Student: The target is the MazG nucleotide pyrophosphohydrolase domain protein from Leptospira weilii: MIPNEVFEKIILERIRQESLREEGKFKYTAATPCLREELKLSILVEEVGEVAKCLNESQHGTHALEKELIQIMAVCLAWLESDSFR

The starting nanobody, numbered sequentially, is: QVQLVESGGGSVQAGGSLRLSCAASGVISSINAMGWFRQAPGKQREFVAAILTPSGYPYYADSVKGRFTITRDNAKNTMYLQMDSLKPEDTAVYYCNALSVDDDDDTDFYWGQGTQVTVSS

Predicted starting complex, target first:
Amino acid sequence: MIPNEVFEKIILERIRQESLREEGKFKYTAATPCLREELKLSILVEEVGEVAKCLNESQHGTHALEKELIQIMAVCLAWLESDSFR
Amino acid sequence: QVQLVESGGGSVQAGGSLRLSCAASGVISSINAMGWFRQAPGKQREFVAAILTPSGYPYYADSVKGRFTITRDNAKNTMYLQMDSLKPEDTAVYYCNALSVDDDDDTDFYWGQGTQVTVSS
Repeated sequence: MIPNEVFEKIILERIRQESLREEGKFKYTAATPCLREELKLSILVEEVGEVAKCLNESQHGTHALEKELIQIMAVCLAWLESDSFR
Repeated sequence: QVQLVESGGGSVQAGGSLRLSCAASGVISSINAMGWFRQAPGKQREFVAAILTPSGYPYYADSVKGRFTITRDNAKNTMYLQMDSLKPEDTAVYYCNALSVDDDDDTDFYWGQGTQVTVSS
């Protein structure tokens, strides 16, 4: 069973990413209307790269790795919410 | 730090309305979003609604869309959840939360103590 805390973190991270777009730190999220599918993939791959960096730099604490995995899940959630699936 | 205080919970009959409030205090300049989660007895806590700061853009769980409305009063640093057409399945403890991101993109999460909402049939 997935811990309740993990689901909450994914939702809050999804919201955090939209907040960063609103502040101008991101130009878009995977949920942004009319965004090309290739750009959504690029956003996701960037987050996968952060996981690889975490592992390559021996940042194996459960918190650091969990944080990067939660970010991947939030991008996937944004993509599933997008107009790609309407 | 940020402190969150919920109010407005109570008991109503199905079809009724309640308005929850969540007042934020402390170091509030870095709050990026505020929201509500709820937990019924024996169930996992679930997302209800959230609102981005400063734009006021709202997000809702599908189960509450069209019945609940989230708003924020920026001057008072208070978030509201208007709950209309309440159903017995809305019975839960409702938790306010706030999400803060510092200059290093570290995320801090703040939770209130919860307020009970009981909807009787």

Tutor: All structures and binding changes here are computer predictions, not laboratory measurements.

Student: The first mutant changes the binder's proline 54 to lysine in CDR2, with no reliable starting pose to show contacts. Should I worry about binding?

Tutor: No, it is predicted to improve greatly. Lys54 rests against the target's Glu22 and forms a backbone hydrogen bond with it. Replacing proline frees a backbone NH and relaxes the loop, which may allow this fit. This becomes the working design.

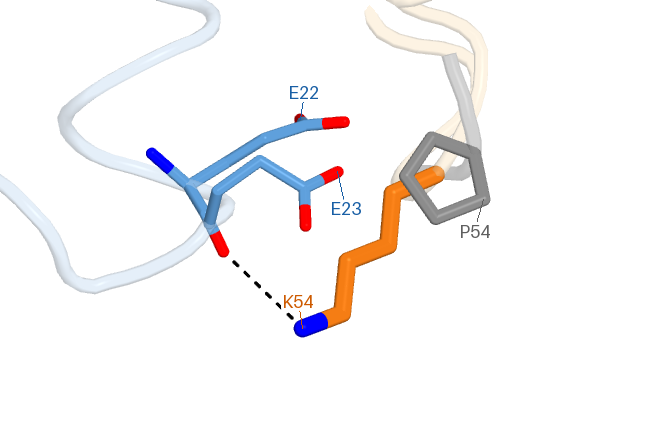
Proline 54 to lysine near Glu22 and Glu23, with old side chains gray, new ones orange and target residues blue in all close-ups. The close-ups each come from a single predicted structure, whose polar contacts are dashed; a bond that most other predictions lack is treated as absent in the text.

Student: Asp103 in CDR3 grazes the target's Lys25. Will binding be looser after changing aspartate 103 to asparagine?

Tutor: No, about equally tight in the prediction. Asparagine also only grazes Lys25, so the charge seems dispensable. We keep aspartate.

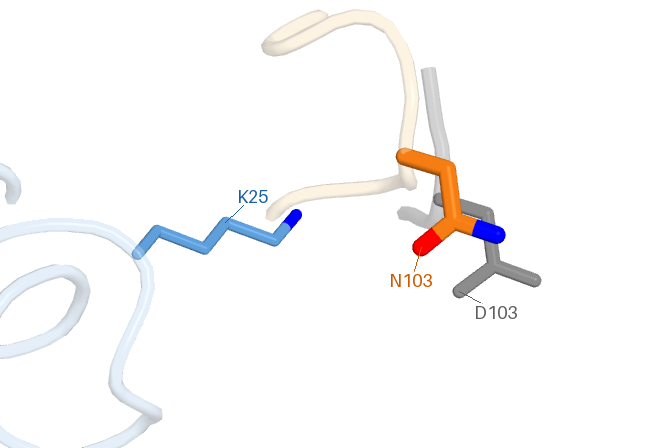
Aspartate 103 to asparagine, beside the target's Lys25.

Student: Next come leucine 52 to lysine, threonine 53 to histidine, serine 55 to tyrosine and asparagine 97 to methionine. Leu52 lies against the target's Glu18, Ser19 and Glu22. Ser55 hydrogen-bonds to Glu22, Thr53 brushes it, and Asn97 brushes Leu12. Is affinity gained or lost?

Tutor: Predicted affinity falls sharply, and no reliable pose remains. Larger side chains may crowd CDR2 against the target, but no single edit can be blamed. All are dropped.

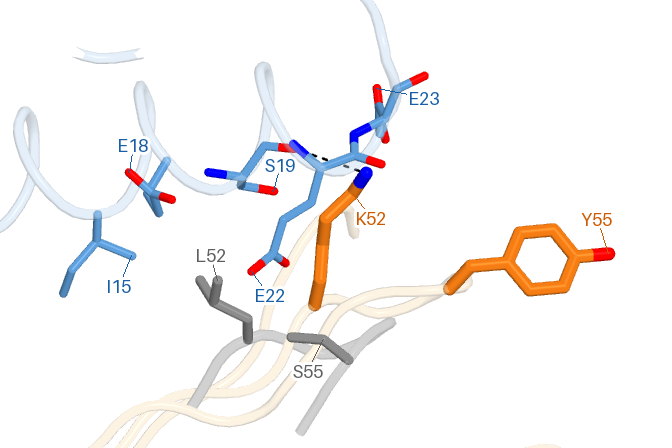
Leucine 52 to lysine and serine 55 to tyrosine, with the target's Ile15, Glu18, Ser19, Glu22 and Glu23.

Student: Phe109 in CDR3 covers the target's Leu12. Is phenylalanine 109 to serine likely to hurt?

Tutor: Yes, the modelled interaction weakens. Serine makes no lasting contact, and the binder's Leu99 shifts from Arg16 to Leu12. That greasy patch probably needs a larger partner, so phenylalanine stays.

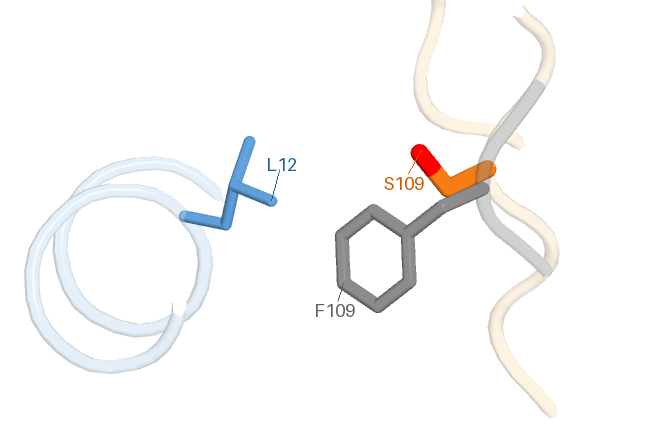
Phenylalanine 109 to serine, beside the target's Leu12.

Student: Classify the effect on binding of serine 55 to threonine, where serine hydrogen-bonds to Glu22.

Tutor: Decreased, as predicted. Threonine keeps the hydrogen bonds and presses against Glu22, while the binder's Asn32 meets Ser19. Those contacts don't explain the loss, though the added methyl may strain the turn. Serine stays.

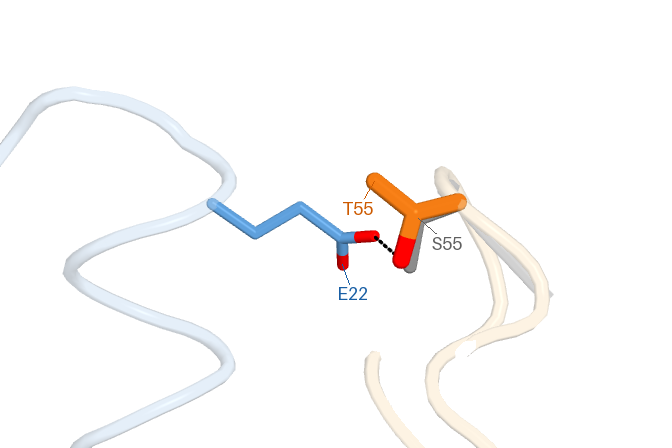
Serine 55 to threonine, beside the target's Glu22.

Student: Asn32 in CDR1 lightly touches the target's Ser19 and Glu23. Might asparagine 32 to lysine bind more poorly?

Tutor: No, better binding is expected. Lysine lies along Glu23 and forms a salt bridge, which likely outweighs Leu99 losing Ile15 and Val101 losing Arg16. Lys32 joins the working design.

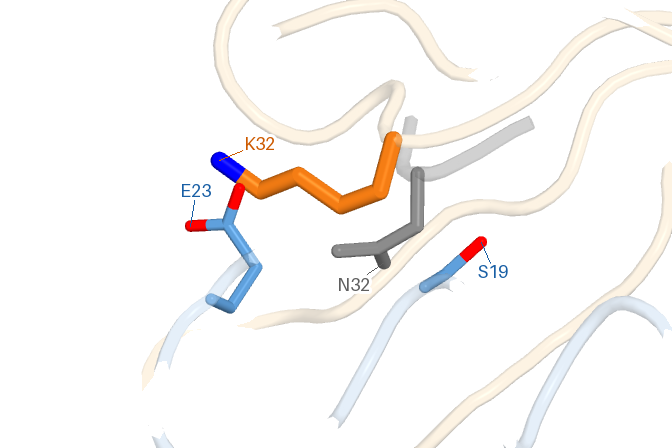
Asparagine 32 to lysine, with the target's Ser19 and Glu23.

Student: Val101 in CDR3 sits against the target's Leu20. Could valine 101 to isoleucine wreck binding?

Tutor: No, predicted binding hardly moves. Isoleucine offers Leu20 similar hydrophobic contact, while the binder's Tyr59 gains Ile15 and Leu52 loses Ser19. We keep valine.

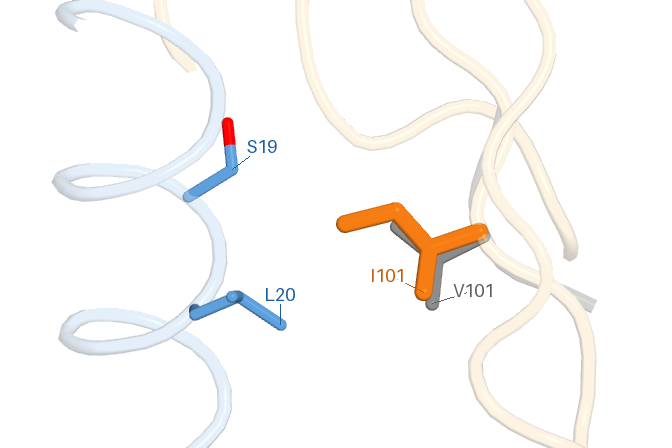
Valine 101 to isoleucine, with the target's Ser19 and Leu20.

Student: Leu52 spans Glu18, Ser19 and Glu22. Is the target held less tightly after leucine 52 to aspartate?

Tutor: Yes, far less tightly in the model, with no dependable pose. Aspartate probably sacrifices packing while putting negative charge between glutamates. Leucine stays.

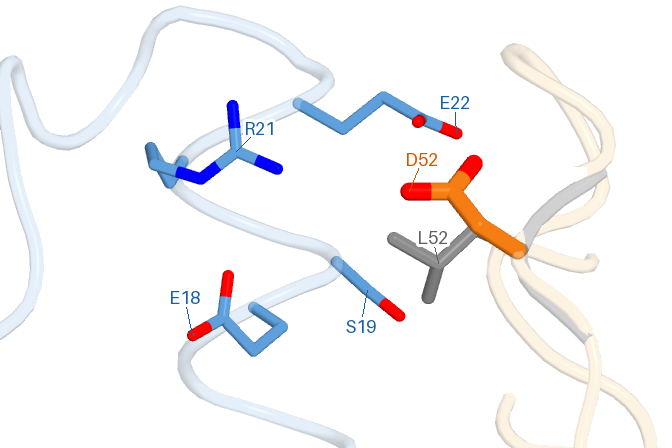
Leucine 52 to aspartate, overlaid on the earlier pose with the target's Glu18, Ser19, Arg21 and Glu22.

Student: Asn97 in CDR3 just reaches Leu12. Does asparagine 97 to leucine gain or lose affinity?

Tutor: Neither; computed affinity is about the same. Leucine also only skims Leu12, perhaps too distant to benefit from being hydrophobic. It isn't kept.

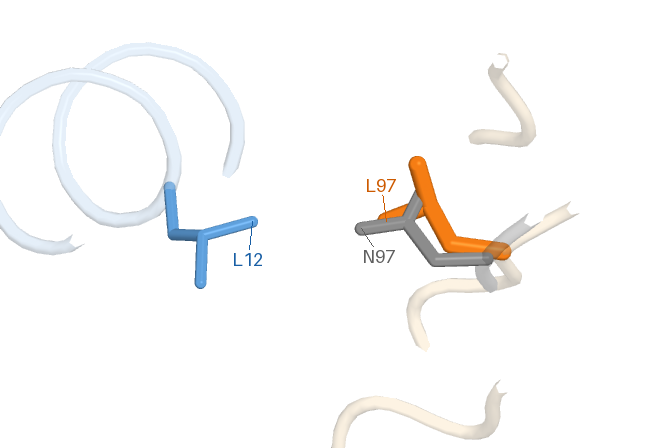
Asparagine 97 to leucine, near the target's Leu12.

Student: Back to Ser55 and its hydrogen bonds with Glu22: would serine 55 to isoleucine hurt the interaction?

Tutor: Yes, severely, the prediction says, and the pose becomes uncertain. Isoleucine branches like threonine but lacks the hydroxyl, so it plausibly both crowds the turn and loses a hydrogen bond. We keep serine.

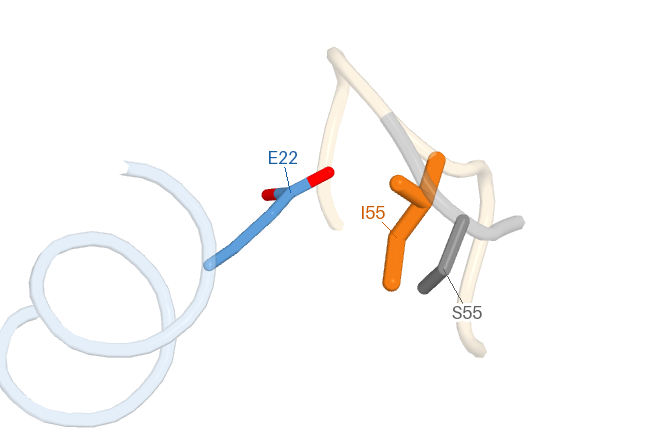
Serine 55 to isoleucine, with the target's Glu22.

Student: Ile28 in CDR1 has no lasting target contact. How would you classify isoleucine 28 to threonine?

Tutor: Predicted binding is essentially unchanged. Threonine stays clear of the target too, which likely explains it. The edit is set aside.

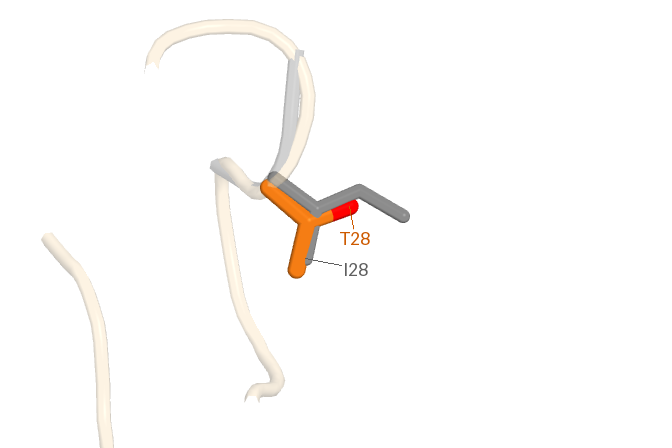
Isoleucine 28 to threonine, with no target residue close enough to draw.

Student: Now serine 30 to tyrosine, threonine 53 to valine, valine 101 to isoleucine and phenylalanine 109 to tyrosine. Ser30 has no stable contact, Thr53 brushes Glu22, Val101 meets Leu20 and Phe109 covers Leu12. Should I expect poorer binding?

Tutor: No, it is predicted to bind better. Those positions keep the same contacts, while the binder's Tyr59 and Leu99 gain Ile15, and Leu52 loses Ser19. Fuller coverage of Ile15 may help, but no edit earns individual credit, and Ile101 alone was neutral. All four enter the working design.

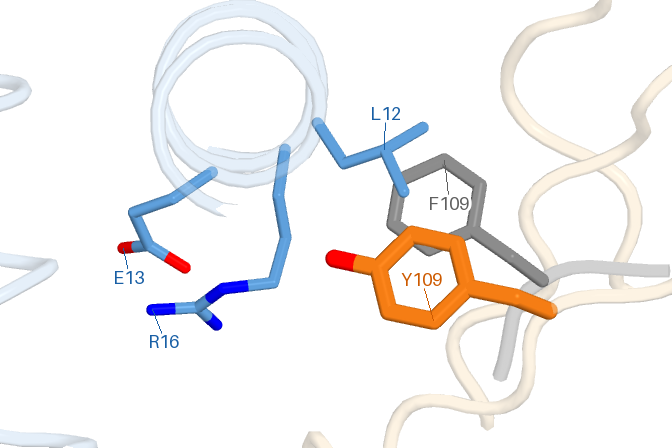
Phenylalanine 109 to tyrosine, with the target's Leu12, Glu13 and Arg16.

Student: What about valine 53 to isoleucine, isoleucine 101 to serine, aspartate 105 to tyrosine and threonine 107 to isoleucine? The old residues respectively graze Glu22, contact Leu20, salt-bridge to Lys25 and lean on Arg16. Should I worry?

Tutor: Yes, predicted binding worsens greatly. Ile107 retains Arg16, but Ile53 loses touch, Ser101 only grazes Arg16, and Tyr105 makes a backbone hydrogen bond to the target's Lys67 instead. Lys54 also loses Glu22. Giving up Leu20, Lys25 and this Glu22 contact together probably costs too much. None is kept.

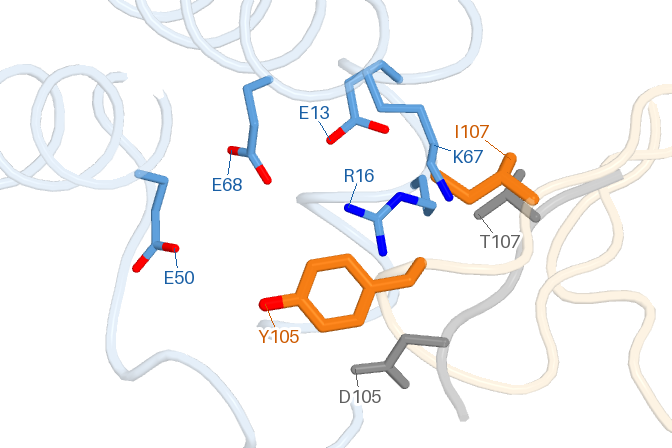
Threonine 107 to isoleucine and aspartate 105 to tyrosine, with the old binder overlaid on the new pose near the target's Glu13, Arg16, Glu50, Lys67 and Glu68.

Student: Lys54 rests on Glu22 and shares a backbone hydrogen bond with it. Does returning lysine 54 to proline loosen binding?

Tutor: Yes, the modelled grip is weaker. Proline makes no steady contact, Ser55 loses its backbone bond to Glu22, and Tyr59 leaves Ile15. This supports the idea that proline misshapes the loop. Lysine stays.

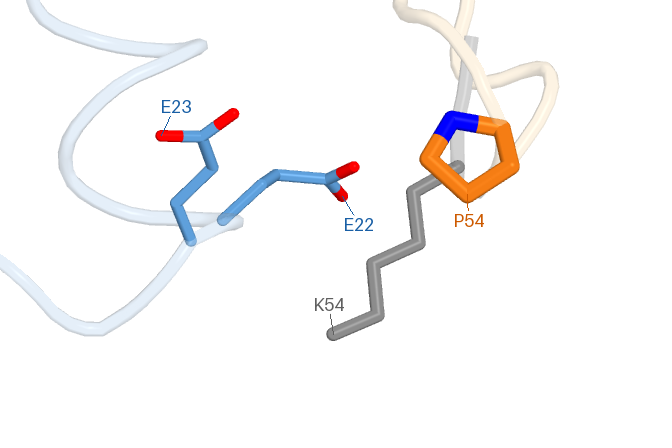
Lysine 54 to proline, with the target's Glu22 and Glu23.

Student: With Asn97 just skimming Leu12, does asparagine 97 to threonine gain or lose affinity?

Tutor: Neither, by prediction. Threonine loses even that faint contact, suggesting it contributes little. We keep asparagine.

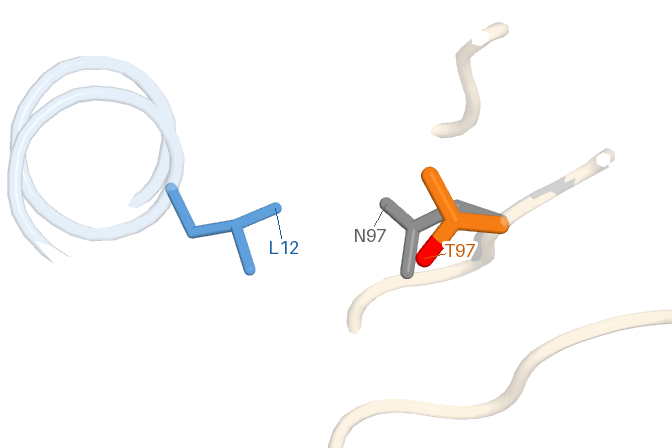
Asparagine 97 to threonine, near the target's Leu12.

Student: Take leucine 52 to isoleucine, serine 55 to arginine, aspartate 105 to lysine and tyrosine 109 to threonine. Leu52 contacts Glu18 and Glu22, Ser55 bonds to Glu22, Asp105 pairs with Lys25, and Tyr109 covers Leu12. Is harm likely?

Tutor: Yes, a large loss is predicted. Ile52 keeps its neighbours and adds Ser19, but Arg55 touches Glu22 without hydrogen bonding, and Lys54 lets go of it. Lys105 meets the like-charged Lys25, and Thr109 scarcely reaches Leu12. Any of these losses could contribute, and all the edits are dropped.

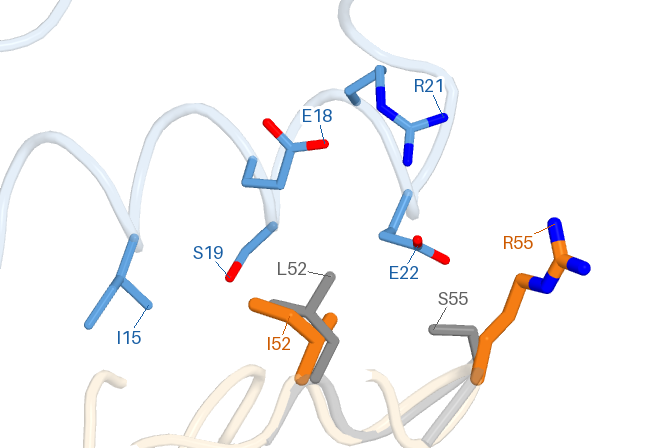
Leucine 52 to isoleucine and serine 55 to arginine, with the target's Ile15, Glu18, Ser19, Arg21 and Glu22.

Student: Classify aspartate 105 to asparagine alone, at that CDR3 salt bridge with Lys25.

Tutor: About unchanged in predicted binding. Asparagine hydrogen-bonds to Lys25, apparently an adequate substitute. The working design keeps aspartate.

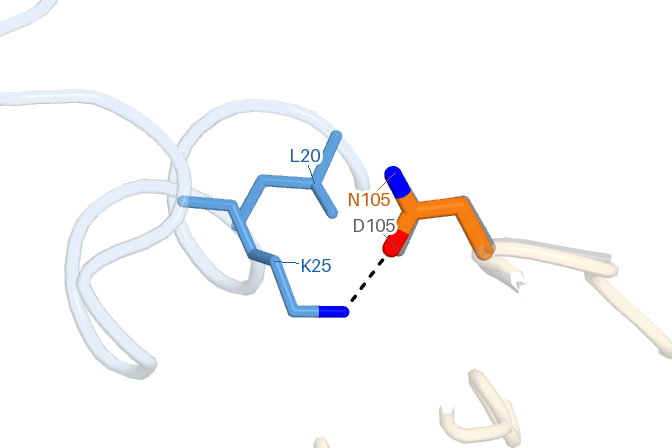
Aspartate 105 to asparagine, with the target's Leu20 and Lys25.

Student: Consider lysine 32 to arginine, serine 55 to asparagine, tyrosine 59 to histidine and tyrosine 109 to isoleucine. Lys32 pairs with Glu23, Ser55 bonds to Glu22, Tyr59 in CDR2 covers Ile15 and Glu18, and Tyr109 covers Leu12. Might binding be poorer?

Tutor: Yes, much poorer binding is expected. Asn55 keeps the hydrogen bonds and Ile109 keeps Leu12, but Arg32 touches Glu23 without a salt bridge, and His59 loses contact. Those losses are plausible causes, though neither is isolated. Nothing is carried forward.

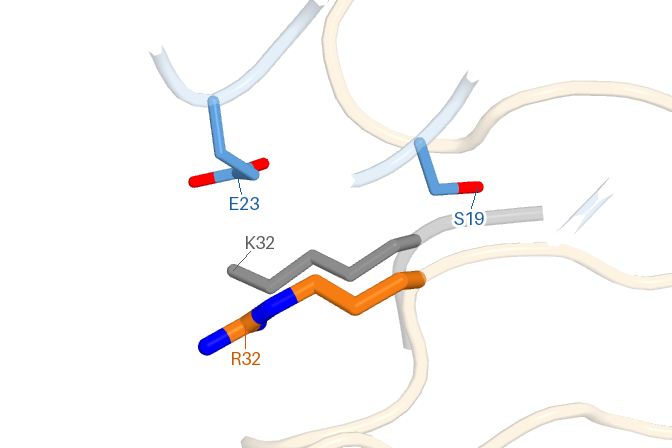
Lysine 32 to arginine, with the target's Ser19 and Glu23.

Student: Which design is best overall?

Tutor: The one carrying Tyr30, Lys32, Val53, Lys54, Ile101 and Tyr109, with a confidently modelled interface and far better predicted binding than the start: QVQLVESGGGSVQAGGSLRLSCAASGVISYIKAMGWFRQAPGKQREFVAAILVKSGYPYYADSVKGRFTITRDNAKNTMYLQMDSLKPEDTAVYYCNALSIDDDDDTDYYWGQGTQVTVSS

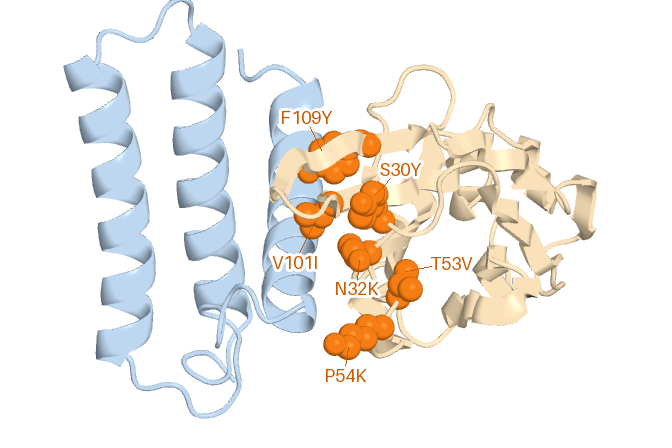
The final complex, with the target pale blue, the binder pale orange and side chains that differ from the start as orange spheres.

Student: What does this target want from a binder?

Tutor: The predictions favor hydrophobic cover along its helix: the binder's Phe37 and Phe47 on Ile11, an aromatic residue at 109 on Leu12, Ala50, Tyr59 and Leu99 on Ile15, and valine or isoleucine at 101 on Leu20. Framework Arg45 adds a salt bridge to the target's Glu8, though framework contacts go untested.

At the acidic end, they favor Leu52 against Glu18 and Glu22, Lys54 and a small Ser55 hydrogen-bonding to Glu22, and Lys32 pairing with Glu23. Aspartate or asparagine at 105 suits Lys25, while binder positions 28, 97 and 103 tolerate the single edits tried. They disfavor aspartate at 52, proline at 54, branched side chains at 55 and a residue as small as serine at 109.